User: The target is the resolvase/invertase-type recombinase catalytic domain-containing protein from Paenibacillus, possibly just one domain of it.

Target sequence: MRIGYLRAKRKKELEEFLKVVDIEEVYFDLTDEFSFSVGTQLSSLLQKLTSADKLTIRGLKDVADNVAELSSFLRIIQNASVDLNLLDEADGSMLLSPQGIEGILYLEHFIKSKDEIQALRSKKLGRPLQNYPDGFYETYLSYCEKESKAADAALRLGVSEKRFYQMVRLFEV

Starting 63-residue minibinder: MGFDKEFKERLEELFREIFKEKDKEKRRELLEKFRKENYDVLKDEKPEAFFQALEAVFKLYFN

Co-folded model of the target and the binder:
């Protein structure tokens, strides 16, 4: 199956990606600009991928925030023999070659073995996270199509109406 | 990958310098300098693939 995945912060990113020709199904996670979290949609997708699938992503930043997450992703893709396509890479790139992947795996091991380098990485772990709640996009569509009111949308998402309106405004920027 | 000890030490120093550097342009300059100085050292190890991997890793942290 021809599958697309992205990690989106804004509606326009999602809309632009949905215009990509030759994608039969799309998975996506919504994040704010300050969070680095493994998305529920990505995790579900990675459990289902097979050698019959072609996965198209914008770039590696959509599936990983560090080299350990990147290595985990690439091992899953390699073990399942998934055809991976990167939209942001030029033709003739050596990055997804066996040697390029071996280089990324070497660098992950190298970084993990150096205590000082690992300490510098962990500085990001102290920030508060703000995420779109699960089911936000489906609820947003129902609200925009007038199938539900803002009060009903907020209740479904477990947030206040004020917070729901704030999320809609942020998503639509 | 069978990198010699001197190359591994230079790679470690690169990571230390880049993780401490706050200026985006100076980080890019450090990476490009490392690539230029070490490209020929890796000629038998497919240096283009390795330097693309190195670029991808630094883009995750700094770009």
């Amino acid at each position: 199956m021809r599958i697309g995945y992205l990690r989106a912060k804004r509606k326009k990113e999602l809309e632009e990606f949905l215009k990509v020709v030759d994608i039969e199904e799309v998975y996506f996670d919504l994040t704010d600009e300050f969070s680095f979290s493994v998305g529920t949609q990505l995790s579900s997708l990675l459990q289902k991928l097979t050698s019959a699938d072609k996965l198209t992503i914008r770039g590696l930043k959509d599936v990983a925030d560090n080299v350990a997450e990147l290595s985990s992703f690439l091992r899953i893709i390699q073990n399942a023999s998934v055809d991976l396509n990167l939209l942001d890479e030029a033709d003739g790139s050596m990055l997804l070659s066996p040697q390029g992947i071996e280089g990324i795996l070497y660098l992950e091991h190298f970084i993990k073995s150096k205590d000082e380098i690992q300490a510098l990485r962990s500085k990001k772990l102290g920030r508060p996270l703000q995420n779109y709640p699960d089911g936000f996009y489906e609820t947003y569509l129902s609200y925009c199509e007038k199938e539900s009111k803002a009060a009903d949308a907020a209740l479904r998402l477990g947030v206040s109406e004020k917070r729901f309106y704030q999320m809609v405004r942020l998503f639509e920027v | 990958m069978g990198f010699d000890k001197e190359f591994k030490e230079r790679l470690e120093e690169l990571f230390r310098e880049i993780f401490k550097e706050k200026d985006k342009e100076k980080r890019r300059e450090l990476l490009e300098k490392f690539r230029k100085e070490n490209y020929d050292v890796l000629k038998d190890e497919k240096p283009e693939a390795f330097f693309q991997a190195l670029e991808a890793v630094f883009k995750l942290y700094f770009n």

How does the binder sit?

Model: Its first and third helices cover a largely hydrophobic surface. Binder F15 lies against target L107, F110, I111 and I117, while binder A53, L54 and V57 cover target G103, I104, L107 and V67. Binder E12 and R16 form salt bridges with target K114 and E116.

All structures and binding effects here come from prediction, not laboratory measurement. Each round mutates the parent, the best design so far, which carries over unless I name a replacement.

User: Binder F50 and L54 both touch target L107. Do F50W and L54V disrupt association?

Model: Yes, predicted association is badly disrupted. W50 finds no steady partner and V54 only grazes target L107. Thinner coverage of that leucine may be responsible.

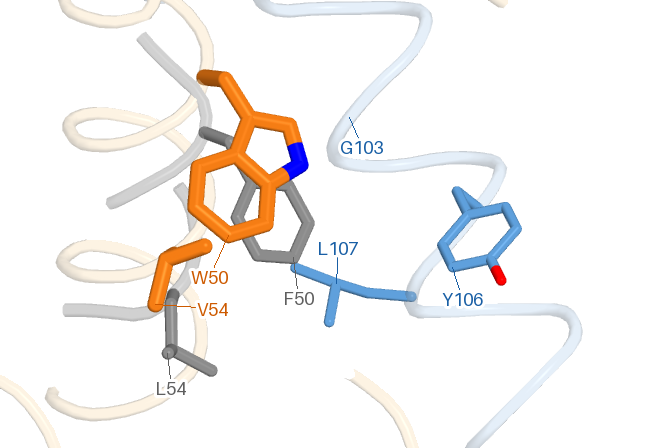
F50W and L54V near target G103, Y106 and L107, with old side chains gray, new ones orange and target residues blue. Dashes in these pictures mark polar contacts in a single prediction; a bond that most other predictions lack is treated as absent in the text.

User: Binder F3 touches target Y106, F19 touches target I117 and L120, and L54 touches target L107. Characterise the outcome of F3W, F19I and L54Y.

Model: Predicted binding is severely impaired. No reliable complex emerges, so there are no contacts to show which mutation matters.

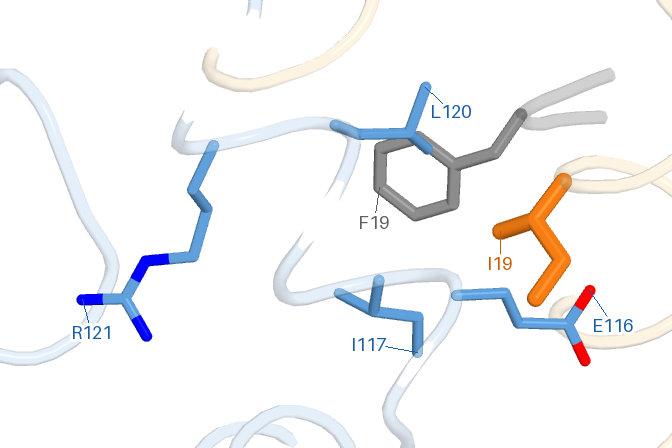
F19I near target E116, I117, L120 and R121.

User: Binder K46 touches target Q99, Q52 hydrogen-bonds to the backbone of target M94 and L95, and L54 meets target L107. Do K46D, Q52Y and L54I raise, lower or preserve binding?

Model: They raise predicted binding, giving a new parent. Y52 lies across target D91, M94 and L95, I54 meets target G103, and D46 only brushes target Q99. The ring's broad surface may outweigh the lost hydrogen bonds, though no mutation is tested alone.

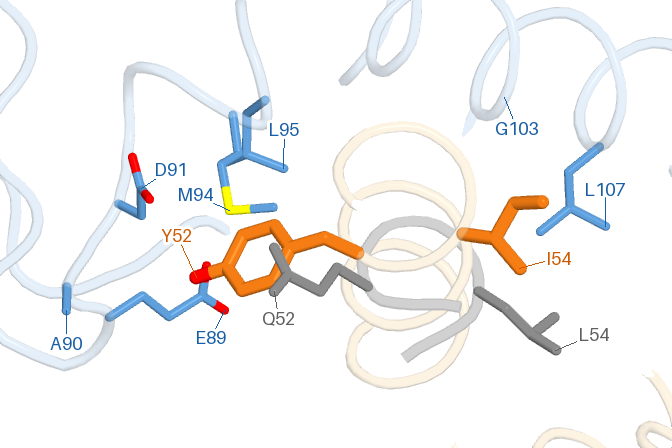
Q52Y and L54I near target D91, M94, L95, G103 and L107.

User: Binder A49 touches target M94, F50 spans target Q99, E102 and G103, and A53 faces target G100 and I104. Could A49L, F50D and A53L tighten the hold?

Model: No, the predicted hold is far looser, with no dependable placement. Leucines may crowd spaces that suit alanine, and aspartate could repel target E102.

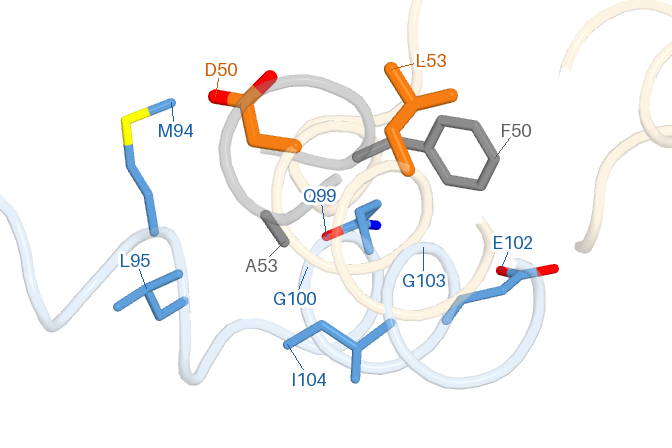
F50D and A53L, overlaid on the parent's pose, near target Q99, G100, E102, G103 and I104.

User: Binder M1 touches target Q99 and E102, and Y52 covers target D91, M94 and L95. Do M1H and Y52K disrupt association?

Model: Yes, severely: the prediction yields no trustworthy complex. Lysine may be a poor substitute for a ring over nonpolar side chains, but M1H could also contribute.

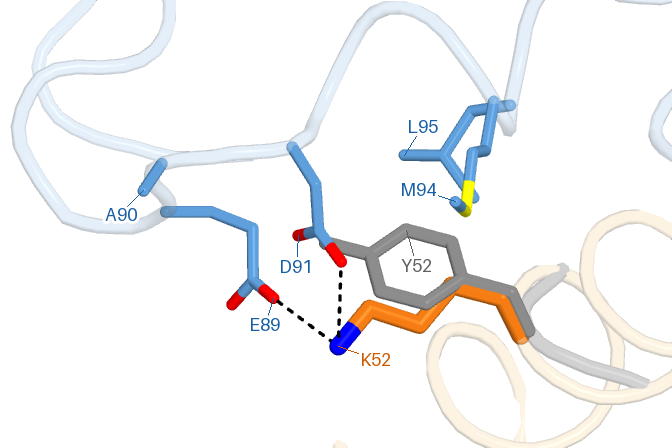
Y52K near target D91, M94 and L95.

User: Binder A49 touches target M94, Y52 covers target D91, M94 and L95, and K59 grazes target K61. What is the outcome of A49P, Y52F and K59Y?

Model: Predicted binding is impaired. P49 meets target M94 and Q99, and Y59 meets target K61, but F52 retains only target M94. Tyrosine's hydroxyl may help seat the ring, or proline may disturb the helix.

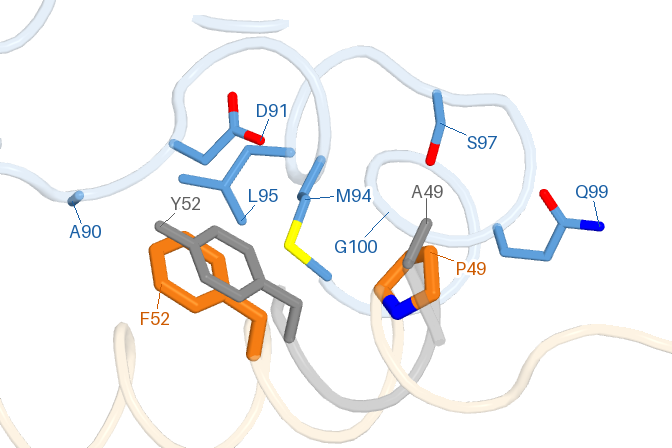
Y52F and A49P near target D91, M94, L95 and Q99.

User: Binder R16 touches target F110 near the like-charged target K114, and A49 touches target M94. Do R16Y and A49L raise, lower or preserve binding?

Model: They lower predicted binding sharply, leaving the placement uncertain. Both designs containing A49L behave this way, which suggests limited room there without proving it.

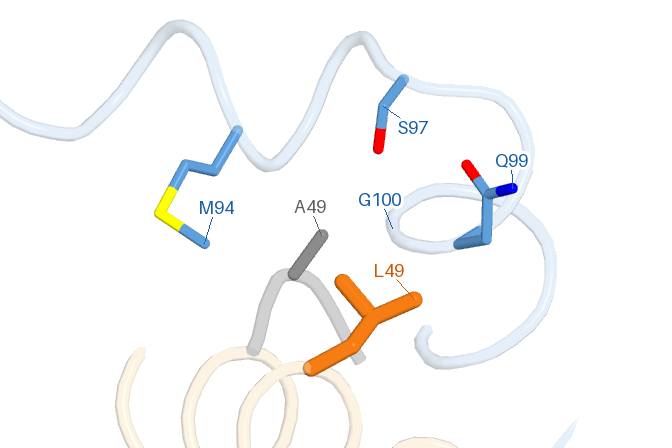
A49L near target M94, S97, Q99 and G100.

User: Binder F15 rests against target Y106, L107 and F110, and I54 against target G103. Could F15W and I54Y give a tighter hold?

Model: No, a much looser one is predicted, with no credible arrangement. Both add bulk against the same target helix and may push the binder away.

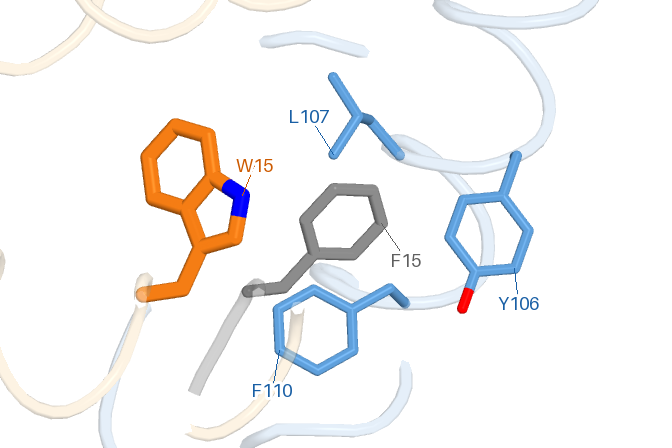
F15W near target Y106, L107 and F110.

User: Binder I54 meets target G103, while Y61 touches target N66, I111 and R121 and hydrogen-bonds to target V67's backbone. Do I54Y and Y61V disrupt association?

Model: Yes, predicted association collapses, with no clear pose. Tyrosine at 54 accompanies this result whenever it appears, so it may be too large. Valine at 61 also gives up a ring's reach.

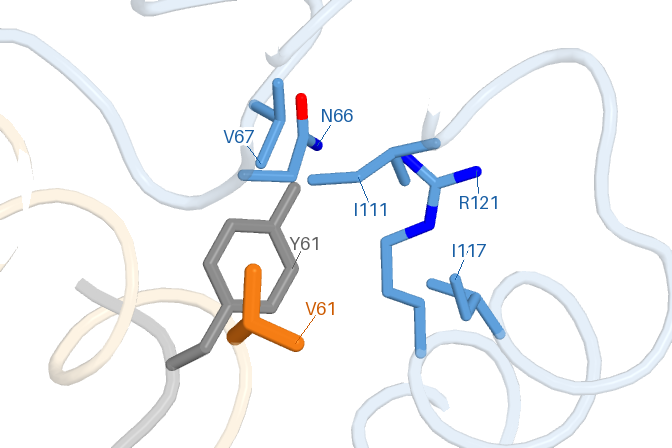
Y61V near target N66, V67, I111 and R121.

User: Binder F15 touches target Y106, L107 and F110, R16 touches target F110, and E45 brushes target Q99. Characterise the outcome of F15L, R16K and E45D.

Model: Predicted binding is heavily impaired. The new residues keep the same partners, so their contacts don't explain it. Elsewhere, binder I54, V57 and F58 lose target G103, I104 and L107 respectively, suggesting looser seating.

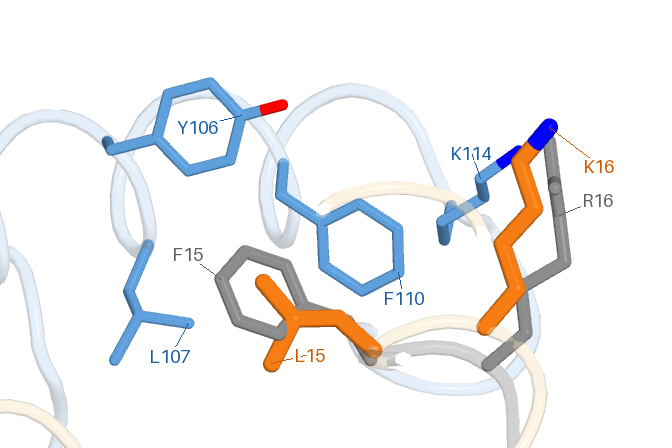
F15L and R16K near target Y106, L107, F110 and K114.

User: Binder E12 touches target F110 and forms a salt bridge with target K114, while A56 grazes target L60 and L95. Do E12N and A56Q raise, lower or preserve binding?

Model: They raise predicted binding, and this becomes the parent. N12 keeps target F110 and trades the salt bridge for a hydrogen bond to target Y106. Q56 reaches target L95, and binder K8 and L60 gain backbone hydrogen bonds to target Y106 and R121. Either mutation may improve the fit.

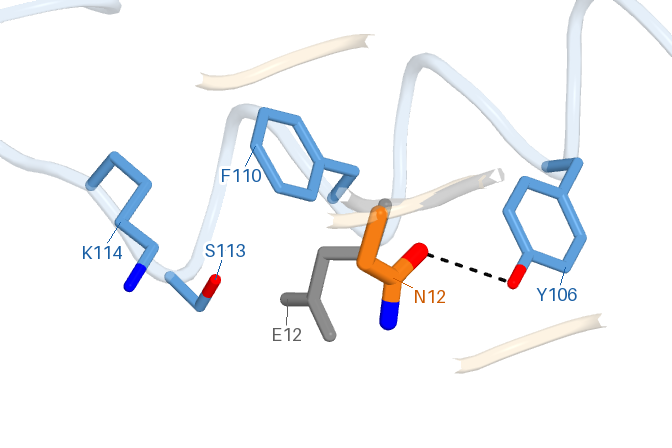
E12N near target Y106, F110, S113 and K114.

User: Binder E48 grazes target M94, and binder L60 touches target L60, K61, N66 and L70. Y61 hydrogen-bonds to target V67 and reaches target I111 and R121. Could E48F, L60T and Y61F tighten the hold?

Model: No, the modelled hold is far looser. F48 meets target M94, but T60 loses target N66 and L70. F61 lacks the hydrogen bond and moves toward target A64, D65 and L70. Threonine may be too short and polar for this patch.

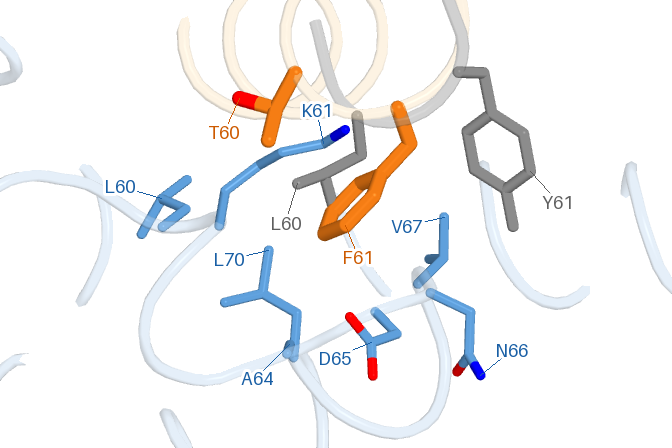
Y61F and L60T near target L60, K61, A64, N66, V67 and L70.

User: Binder M1 touches target Q99 and E102, binder L60 reaches target L70, and Y61 hydrogen-bonds to target V67. Do M1S, L60T and Y61F disrupt association?

Model: Yes, predicted association weakens, though less drastically. S1 hydrogen-bonds to target E102, while T60 and F61 sit much as in the previous round. Lost packing at 60 is again a plausible cause.

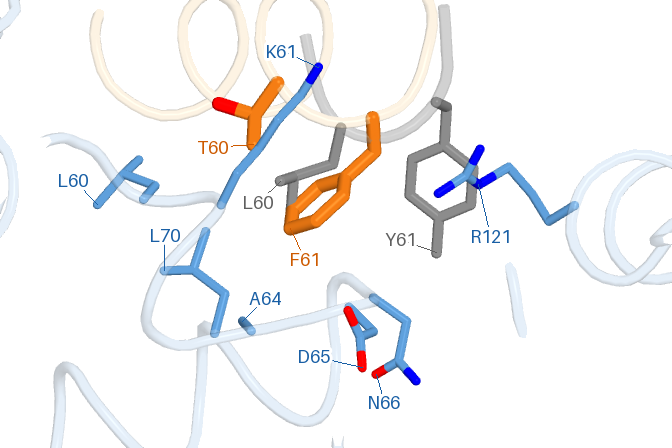
Y61F and L60T near target L60, K61, N66, L70 and R121.

User: Binder F15 touches target Y106, L107 and F110, A49 touches target M94 and Q99, and F58 touches target L107. What is the outcome of F15H, A49W and F58L?

Model: Predicted binding is severely impaired, and no convincing complex forms. Polarity at 15, bulk at 49 or a smaller residue at 58 could each be responsible.

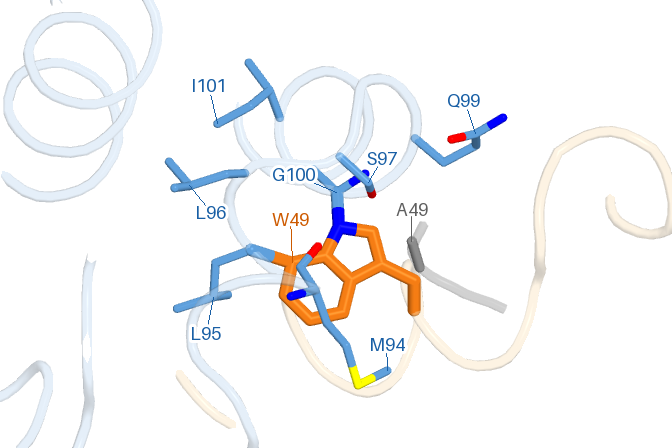
A49W near target M94, S97, Q99 and G100.

User: Binder R16 touches target F110, P47 has no steady partner, and Y61 hydrogen-bonds to target V67. Do R16A, P47V and Y61F raise, lower or preserve binding?

Model: They roughly preserve predicted binding, so the parent stays. A16 only skims target F110, V47 remains unengaged, and F61 lies along target A64 through V67 and L70. That packing may offset the missing hydrogen bond, and alanine removes a positive charge beside target K114.

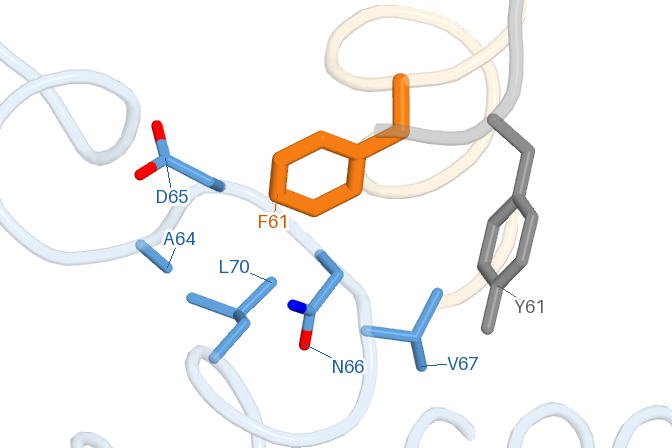
Y61F near target A64, D65, N66, V67 and L70, with the parent overlaid on the new pose.

User: Binder M1 touches target Q99 and E102, I54 touches target G103 and L107, and Q56 touches target L95. Could M1L, I54L and Q56R tighten the hold?

Model: No, a far looser hold is expected. R56 forms a salt bridge with target D88 but leaves target L95, L54 loses target G103, and L1 scarcely reaches target E102. The charge pair apparently cannot repay the lost packing.

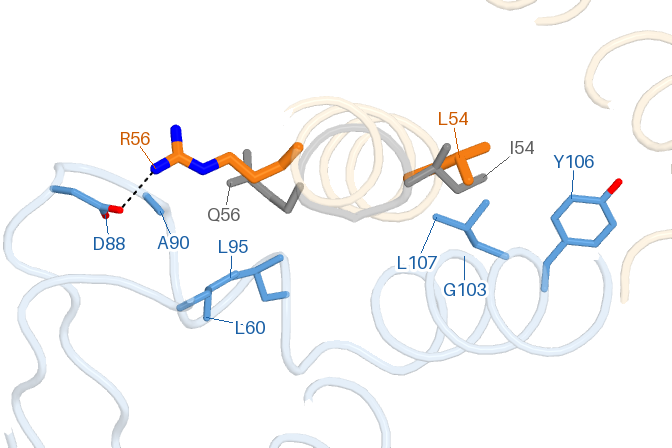
Q56R and I54L near target D88, L95, G103 and L107.

User: Binder Q56 touches target L95, V57 touches target V67, I104 and L107, and binder L60 reaches target K61 and L70. Do Q56L, V57T and L60T disrupt association?

Model: Yes, predicted association is badly disrupted. The binder shifts, L56 and T60 have no lasting contacts, and T57 only grazes target I104. Hydroxyls probably suit this hydrophobic surface poorly.

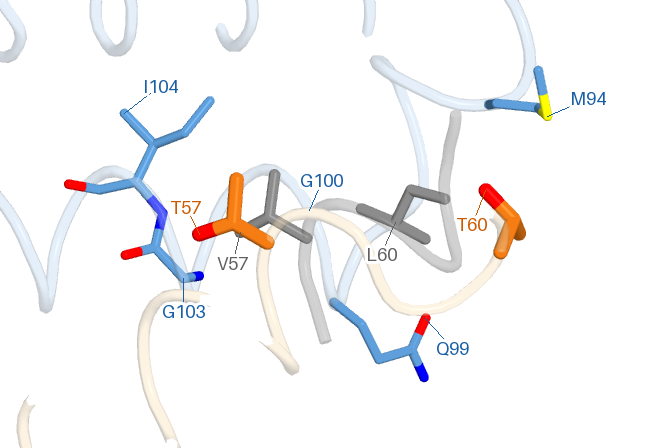
V57T and L60T, with the parent overlaid on the new pose, and target M94, Q99, G100, G103 and I104.

User: Binder M1 touches target Q99 and E102, and binder L60 touches target L60, K61, N66 and L70. Characterise the outcome of M1S and L60T.

Model: Predicted binding is heavily impaired. S1 hardly reaches target E102, and T60 keeps only target K61, again suggesting lost packing. The same pair does less harm alongside Y61F, perhaps because phenylalanine covers the vacated target L70.

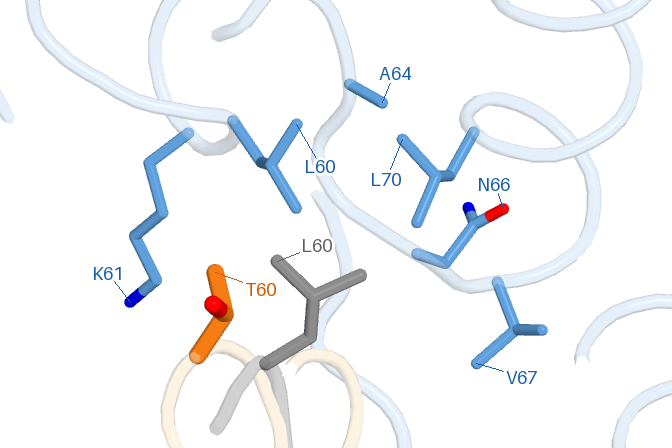
L60T near target L60, K61, N66 and L70.

User: Binder D46 brushes target Q99, I54 touches target G103 and L107, and binder L60 touches target L60, K61, N66 and L70. Do D46Q, I54L and L60Y raise, lower or preserve binding?

Model: They lower predicted binding. Q46 has no steady partner, and L54 keeps isoleucine's partners. Y60 touches target K61 and hydrogen-bonds to target D88 but leaves target L70, so it may fit the patch less well than leucine.

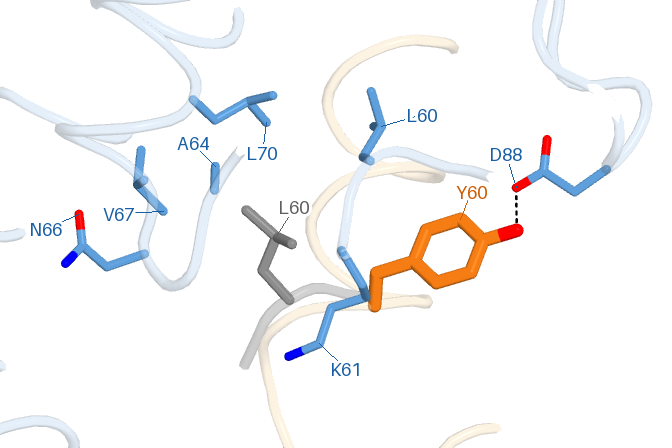
L60Y near target L60, K61, L70 and D88.

User: Which design is best overall?

Model: The one carrying E12N, K46D, Q52Y, L54I and A56Q. Its predicted binding is far better than the start's, and its modelled interface is confident.

Final sequence: MGFDKEFKERLNELFREIFKEKDKEKRRELLEKFRKENYDVLKDEDPEAFFYAIEQVFKLYFN

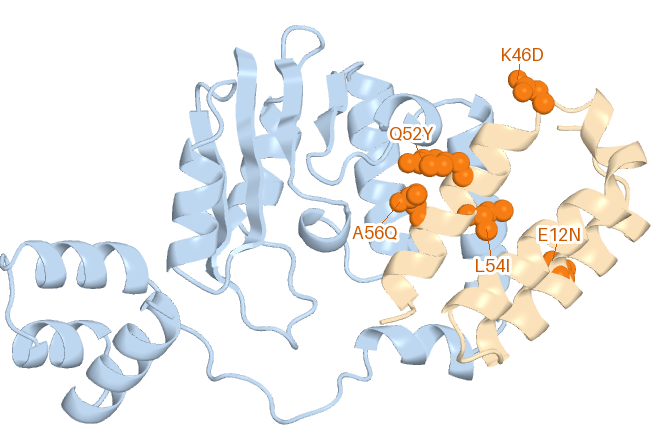
The final complex, with the target pale blue, the binder pale orange and side chains that differ from the start as orange spheres.

User: What does this target want from a binder?

Model: The predictions favor close hydrophobic coverage of the target helix bearing G103, Y106, L107 and F110, supplied by binder F15, F19, F50, I54, V57 and F58. They favor small residues at binder 49 and 53, tyrosine at 52 over target M94 and L95, leucine at 60 against target L70, and an aromatic ring at 61, where phenylalanine seems tolerated. Neutral amides at 12 and 56 suit target Y106 and L95, while 16 and 47 appear to accept some change.

They disfavor bulk at 49, tyrosine at 54, threonine at 57 or 60, replacing F15, and trading packing for a polar contact with target D88. Because the mutations come in groups, each single-position preference remains an inference.